The starting design was a 124-residue nanobody (VHH) against the chaperone NapD from Burkholderiaceae. Nothing was measured: all structures and outcomes here are computed predictions.

Target sequence: MSARLKNAFLEMALIPESHIAGIVVHASKLDLEKIKQAISMFPGSEIHAISPEGKMVVTLEADRSGVLADQIDAIHAMQGVYSASLVYQHHEHVAALDEEIRNEPDASKLY

Starting design: EVQLVESGGGLVQPGGSLRLSCAASGFTGSIITMGWFRQAPGQEREFVALIFRKDGLTDYSDSAKGRFTISRDNAKNTVYLQMNSLKPEDTGVYFCAALLRLRSGSRTYVDFYWGQGTQVTVSS

A model of the two together, with the target as the first chain:
Amino acid sequence: MSARLKNAFLEMALIPESHIAGIVVHASKLDLEKIKQAISMFPGSEIHAISPEGKMVVTLEADRSGVLADQIDAIHAMQGVYSASLVYQHHEHVAALDEEIRNEPDASKLY
Amino acid sequence: EVQLVESGGGLVQPGGSLRLSCAASGFTGSIITMGWFRQAPGQEREFVALIFRKDGLTDYSDSAKGRFTISRDNAKNTVYLQMNSLKPEDTGVYFCAALLRLRSGSRTYVDFYWGQGTQVTVSS
Repeated sequence: MSARLKNAFLEMALIPESHIAGIVVHASKLDLEKIKQAISMFPGSEIHAISPEGKMVVTLEADRSGVLADQIDAIHAMQGVYSASLVYQHHEHVAALDEEIRNEPDASKLY
Repeated sequence: EVQLVESGGGLVQPGGSLRLSCAASGFTGSIITMGWFRQAPGQEREFVALIFRKDGLTDYSDSAKGRFTISRDNAKNTVYLQMNSLKPEDTGVYFCAALLRLRSGSRTYVDFYWGQGTQVTVSS
């Protein structure tokens, strides 16, 4: 198996996963703006709603569940956060790669 | 006391380049994420780029993609923003931002910090 074909095979076998978690973050009203800013520092995060009582609905997205767990732990550890509760978790394989196997010219047509 | 010290701003012509730096100090703990935001006069502060310390994962705003590169020097707790192909609409104050895991006594906690900002002006 040529090195190019072997590399293309390895890339296909390592198709990344998308892990999504929905969480409810309950935080002190006094710290709410700072906590919003801090959450925006996580790639793939979105804040969908914020209540007057300091509850935030947040989604986090990462390519591994361990990264999501680290992010949730960091949110829970933020100054002013009372709780960060997982309410939804889902994972799926990312849509099949373009056959951009950088290579064999029409290796993109290996089917 | 946590300090974020930005440098590297200045006046540059359209098409030019600048490299911003931000060094974090004054804490016991570690960096979770560092990044850059910018604010033009009369506008809200907007996201530019960030880098995650643990694995180097980066994210960019649409306006920064392809022109700006964020990088880091973990030994110096410093991040850099290389800005190429600068345009007048890139003009603004660039703020460093950091999310830190801090230790105080036997406790750890996470907190967010802004730098004071560095001015970038792109004008002929």

Numbering is sequential along each chain, with no antibody scheme, and residues are the nanobody's unless marked as the target's.

In the starting model, T33, F37, L50, A97 and F112 surrounded target M41, while CDR2 lay across target F42 and P43. In CDR3, V110 made backbone hydrogen bonds with target A77 and Q79. K54, R101 and D111 formed salt bridges with target D70, D73 and K34, respectively. Each variant was made from, and compared with, the best design so far, called the parent.

## Y109N

Y109 in CDR3 rested against target Q79 and was changed to asparagine. In the prediction, this severely compromised binding. The variant could not be placed reliably on NapD, suggesting that the starting design depended on the ring for packing or loop shape.

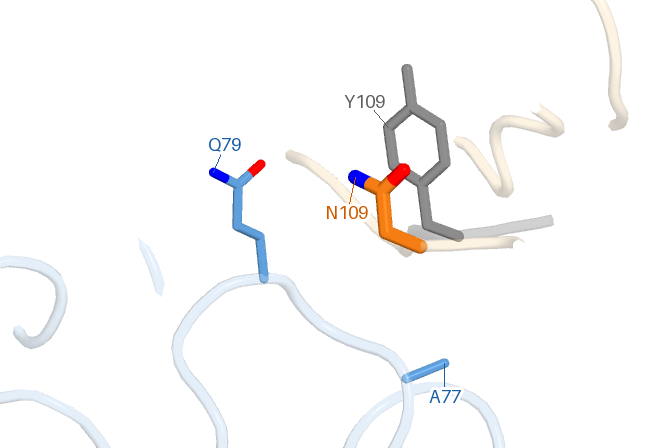
Y109N beside target A77 and Q79, with the old side chain gray, the new one orange and target residues blue. These views use one predicted model apiece and draw its polar contacts as dashes; the text follows the consensus of the predictions, so the two can differ.

## L50I

Isoleucine replaced L50, a CDR2 residue touching target M41 and P43. Modelled binding fell far below the parent's. No dependable pose emerged, possibly because branching next to the backbone fitted this site poorly.

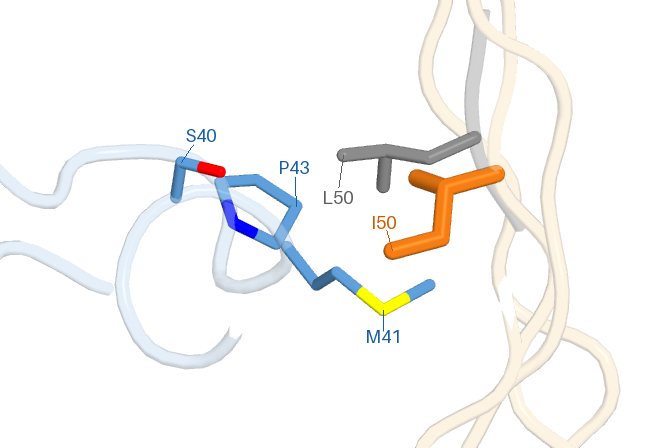
L50I with target S40, M41 and P43.

## A97Y

This variant put tyrosine at A97, whose methyl group met target M41 from the base of CDR3. The predicted result was much weaker binding. The model found no convincing arrangement, and the ring probably took up space that the methionine needed.

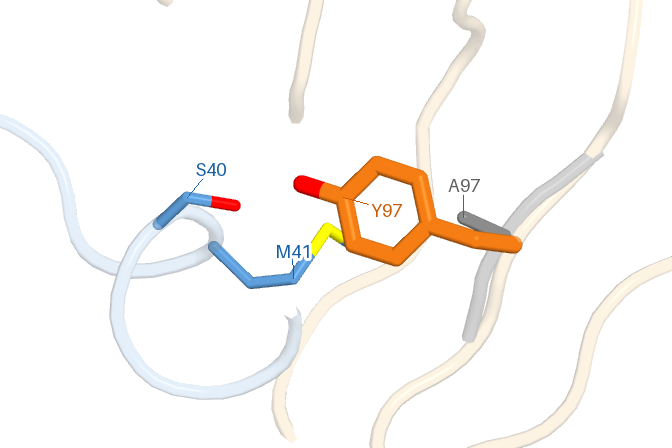
A97Y overlaid on the parent's pose, near target S40 and M41.

## F112L

F112 in CDR3, lying along target helix residues K34, Q37, A38 and M41, became leucine. The predicted interface was better, and this variant became the parent. Leucine kept those contacts except target K34. Elsewhere, F52 reached target Q71, while W114 lost its hydrogen bond to target Q37. A smaller hydrophobic side chain may have let the nanobody settle more comfortably against the helix.

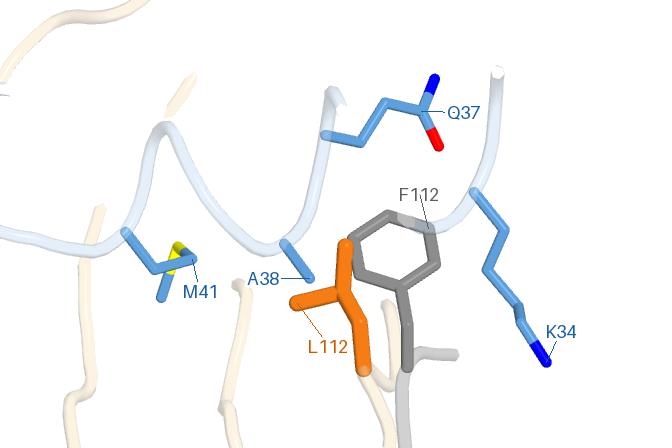
F112L with target K34, Q37, A38 and M41.

## A98F

A98 in CDR3, which only grazed target M41, was changed to phenylalanine. The substitution appeared neutral in the model and was not kept. The ring made equally little contact, so this side chain probably pointed away from the interface.

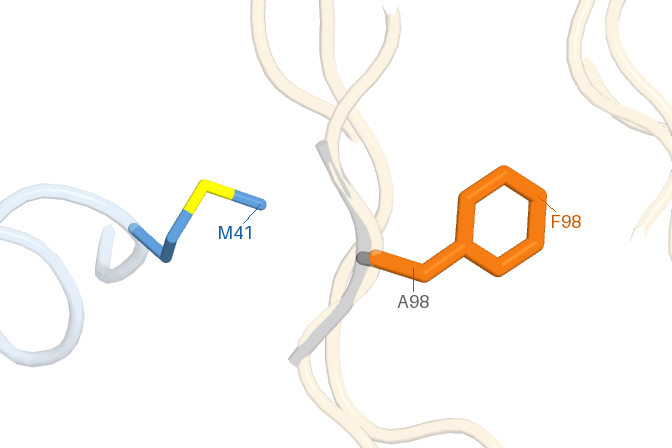
A98F near target M41.

## L112E

Glutamate replaced L112, which sat against target Q37, A38 and M41. Predicted binding dropped steeply. No reliable complex was obtained, plausibly because burying a charge against alanine and methionine strips away its water without supplying a partner.

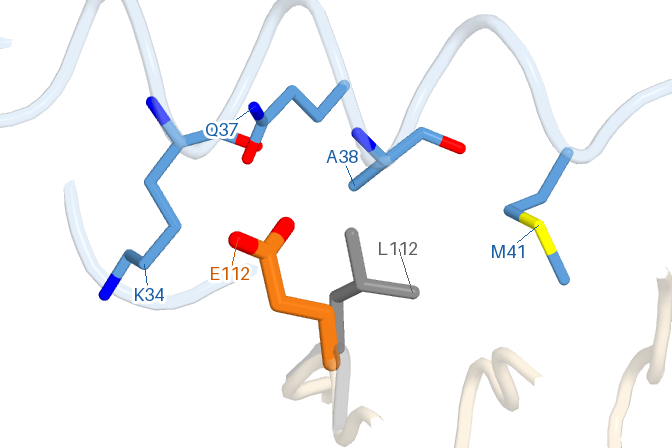
L112E overlaid on the parent's pose, with target K34, Q37, A38 and M41.

## V110L

This variant put leucine at V110, which touched target A74, A77 and M78 alongside its backbone hydrogen bonds. The prediction was a large loss of binding. The pose became uncertain. Valine favors an extended backbone, and the longer leucine may have crowded the site and disturbed the backbone pairing.

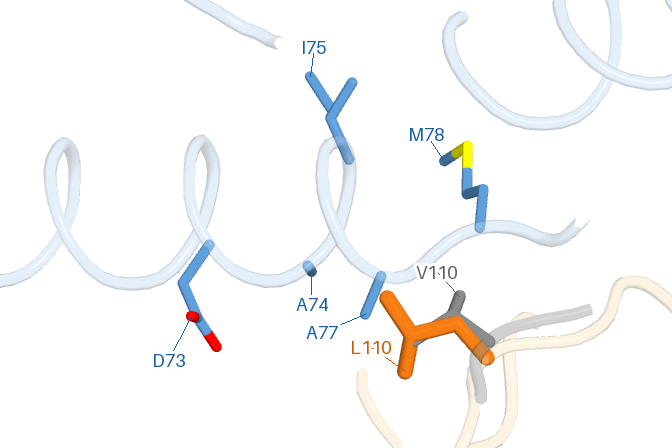
V110L overlaid on the parent's pose, near target A74, A77 and M78.

## F52Y

F52 in CDR2, then contacting target F42, V67 and Q71, became tyrosine. The computed interface was far better, and F52Y joined F112L in the parent. Tyrosine retained those contacts and added target P43. Its hydroxyl had no evident hydrogen-bond partner, so the ring may simply have seated differently, although the contacts did not explain so large a gain.

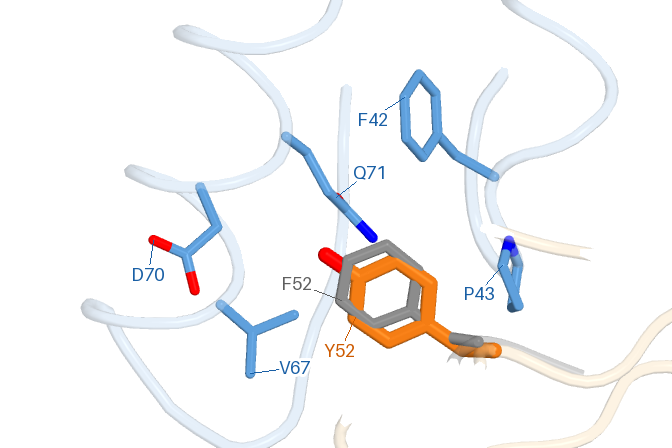
F52Y with target F42, P43, V67 and Q71.

## K54N

K54 in CDR2, the salt-bridge partner of target D70, was changed to asparagine. Predicted binding was essentially unaffected, and lysine stayed. Asparagine made no lasting contact with NapD. The bridge probably contributed little, as is common where water competes for both charges.

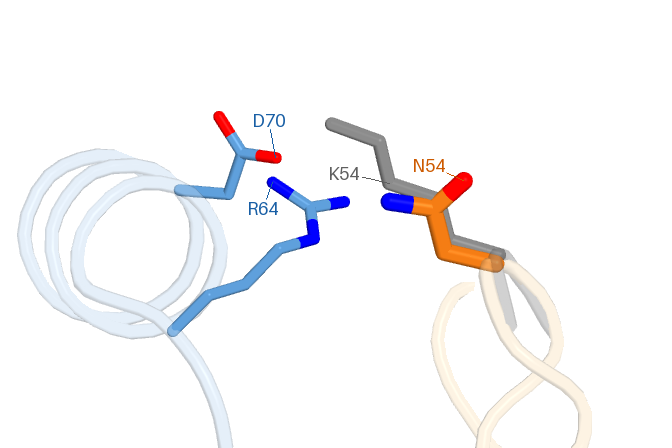
K54N near target R64 and D70.

## L50D

Aspartate replaced L50, which in this parent touched only target M41. Modelled binding moved neither up nor down, so leucine remained. Aspartate still met the methionine. F37 gained contact with target Q37, while T33 lost a hydrogen bond to the backbone of target M41. Such shifts may have offset one another, but why a charge was tolerated was unclear.

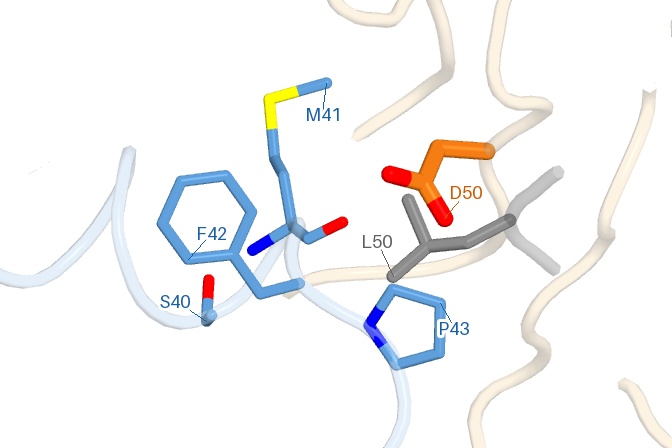
L50D with target S40, M41, F42 and P43.

## L50M

This variant put methionine at L50, again the neighbor of target M41. The model predicted stronger binding, and L50M was carried forward. Methionine spanned target M41, F42 and P43, probably because its flexible, unbranched chain could follow the surface. I32 also gained contact with target A74 as V110 lost it, and F47 reached target S40.

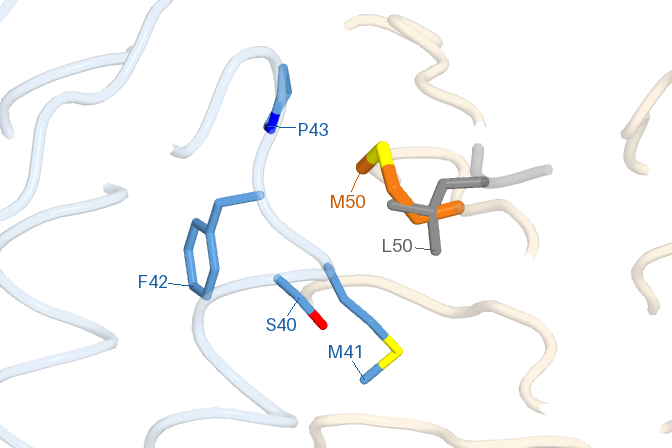
L50M with target S40, M41, F42 and P43.

## L112V

L112, by now resting only on target K34, became valine. The predicted interface was far worse than the parent's. Valine touched target Q37, A38 and M41, but I32 lost target F42 and A74, and F37 lost target Q37. Bringing the shorter side chain onto the helix may have tilted the nanobody at the expense of packing elsewhere.

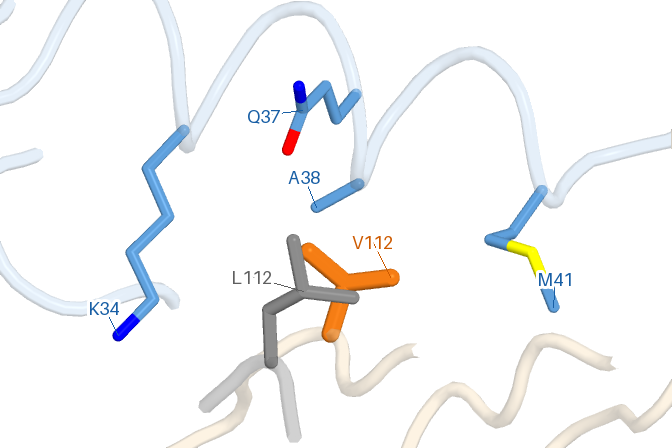
L112V with target K34, Q37, A38 and M41.

## Y52L

Y52, which lay against target F42, P43 and Q71, was changed to leucine. The computed effect was neutral, and tyrosine was retained. Leucine held target F42 and P43 but lost target Q71. With M50 present, hydrophobic coverage of this loop apparently sufficed without a ring or hydroxyl.

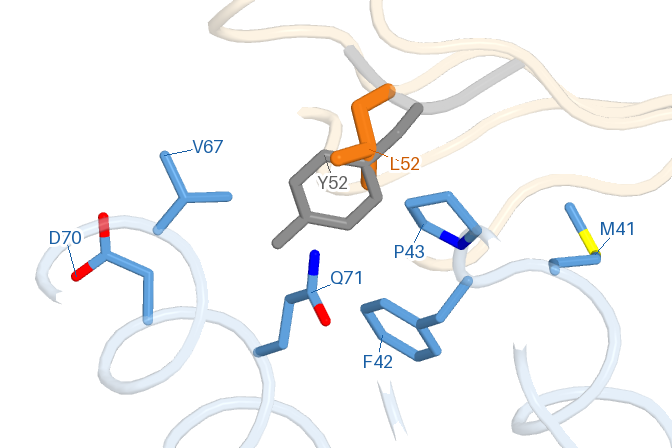
Y52L with target F42, P43 and Q71.

## G35D

Aspartate replaced G35, a CDR1 residue that scarcely reached target M41. Modelled binding fell sharply. Aspartate pressed against the methionine, and T33 lost both its packing and its hydrogen bond there. New polar contacts in CDR2 did not compensate. Glycine probably left room for target M41, which the carboxylate then crowded.

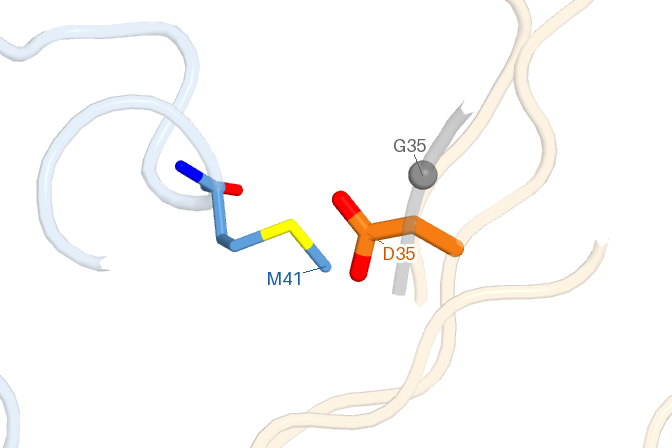
G35D beside target M41.

## A97W

This variant put tryptophan at A97, which still touched target M41. Much weaker binding was predicted. Tryptophan contacted the methionine, but T33 again lost its hold there, and I32 lost target F42. Together with A97Y, this suggested that the pocket had no room for a large ring.

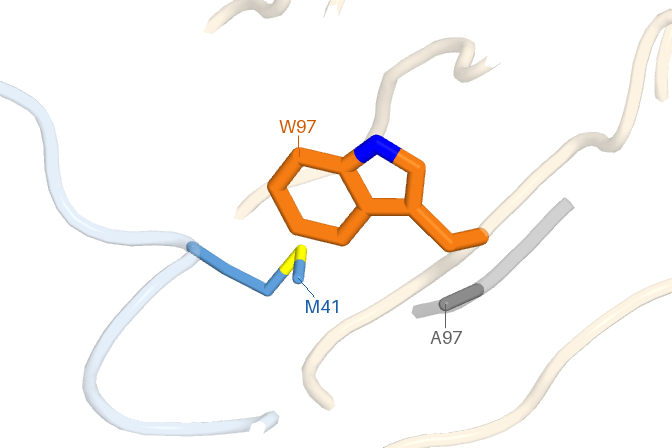
A97W beside target M41.

## K54R

K54, still paired with target D70, became arginine. The predicted interface was about equal to the parent's, which was kept. Arginine preserved the salt bridge and touched target V67, but approached the positive charge of target R64. Repulsion may have cancelled the extra packing, or, as K54N suggested, the position mattered little.

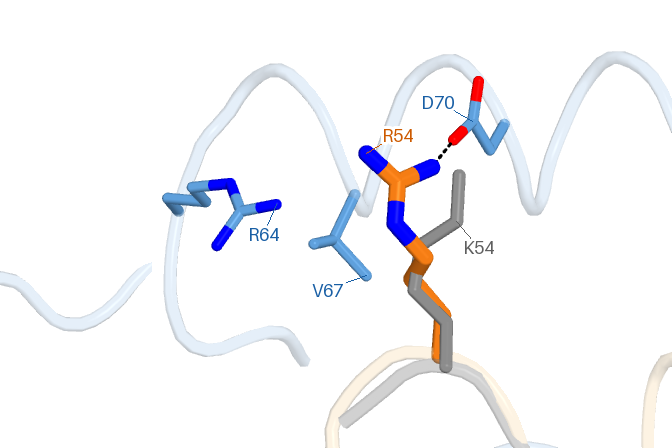
K54R with target R64, V67 and D70.

## Y109N on the later parent

Y109, still against target Q79, was again changed to asparagine, now with M50, Y52 and L112 in place. This time the substitution appeared neutral in the model, and it was not adopted. Asparagine only brushed target Q79. Better packing elsewhere may have made the tyrosine dispensable.

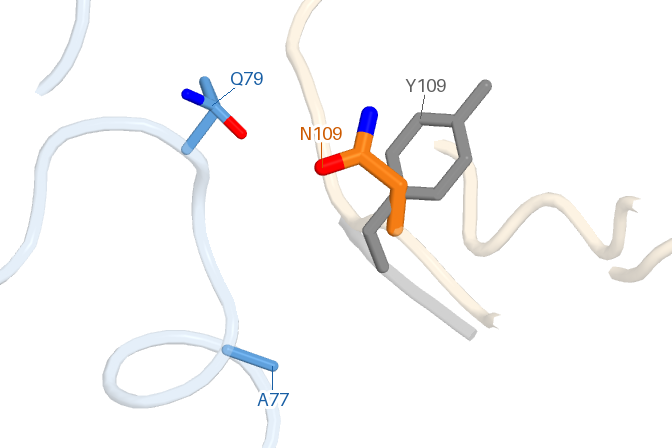
Y109N beside target A77 and Q79.

## D55R

Arginine replaced D55, a CDR2 residue near the similarly charged target D63. Predicted binding stayed level, and the parent was unchanged. Arginine formed a salt bridge with target D63 and touched target R64 and V67. It likely traded one repulsion for another, since target R64 is also positive.

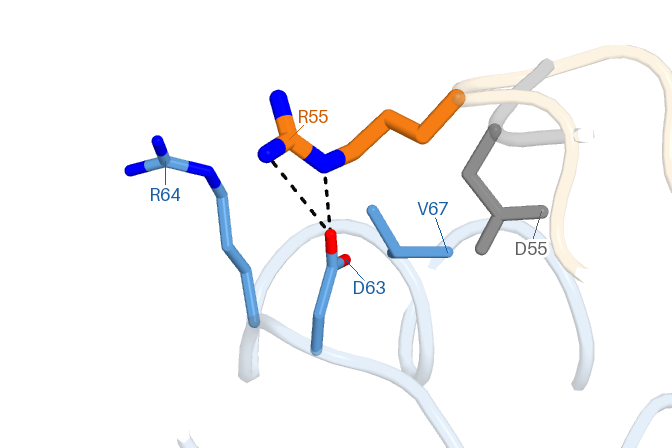
D55R with target D63, R64 and V67.

## L57G

This variant put glycine at L57 in CDR2, which covered target P43, A62 and D63. The model predicted no appreciable change in binding, and leucine stayed. Glycine kept only a marginal contact with target P43, suggesting that the lost packing was peripheral.

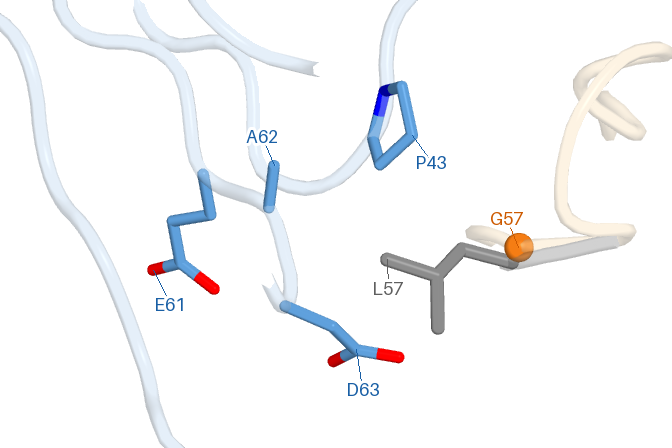
L57G with target P43, E61, A62 and D63.

## Overall design and target preferences

The best design combined L50M, F52Y and F112L. Its predicted binding was far better than the starting design's, and its interface was modelled with confidence.

Final design: EVQLVESGGGLVQPGGSLRLSCAASGFTGSIITMGWFRQAPGQEREFVAMIYRKDGLTDYSDSAKGRFTISRDNAKNTVYLQMNSLKPEDTGVYFCAALLRLRSGSRTYVDLYWGQGTQVTVSS

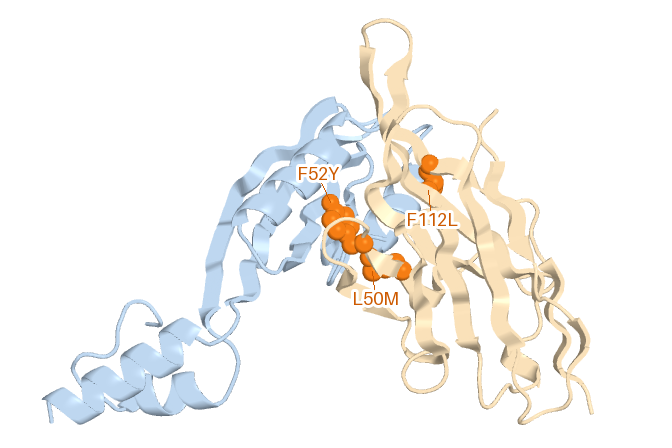
The final complex, with the target pale blue, the nanobody pale orange and side chains that differ from the start as orange spheres.

The predictions favored a mostly hydrophobic cradle for target M41, F42 and P43. T33 and F37 lined it, with small residues at 35 and 97 leaving room for the methionine. Methionine did best at 50. At 52, tyrosine beat phenylalanine, and leucine matched tyrosine once M50 was present. In CDR3, the model preferred leucine at 112 against the target helix and valine at 110, where the backbone paired with target A77 and Q79.

The predictions argued against large rings at 97, aspartate at 35, isoleucine at 50, leucine at 110, and glutamate or valine at 112. The substitutions tried at 54, 55, 57 and 98 made little difference, even when they added or removed a salt bridge. Tyrosine remained the safer choice at 109, since its loss was tolerated only in the later parent.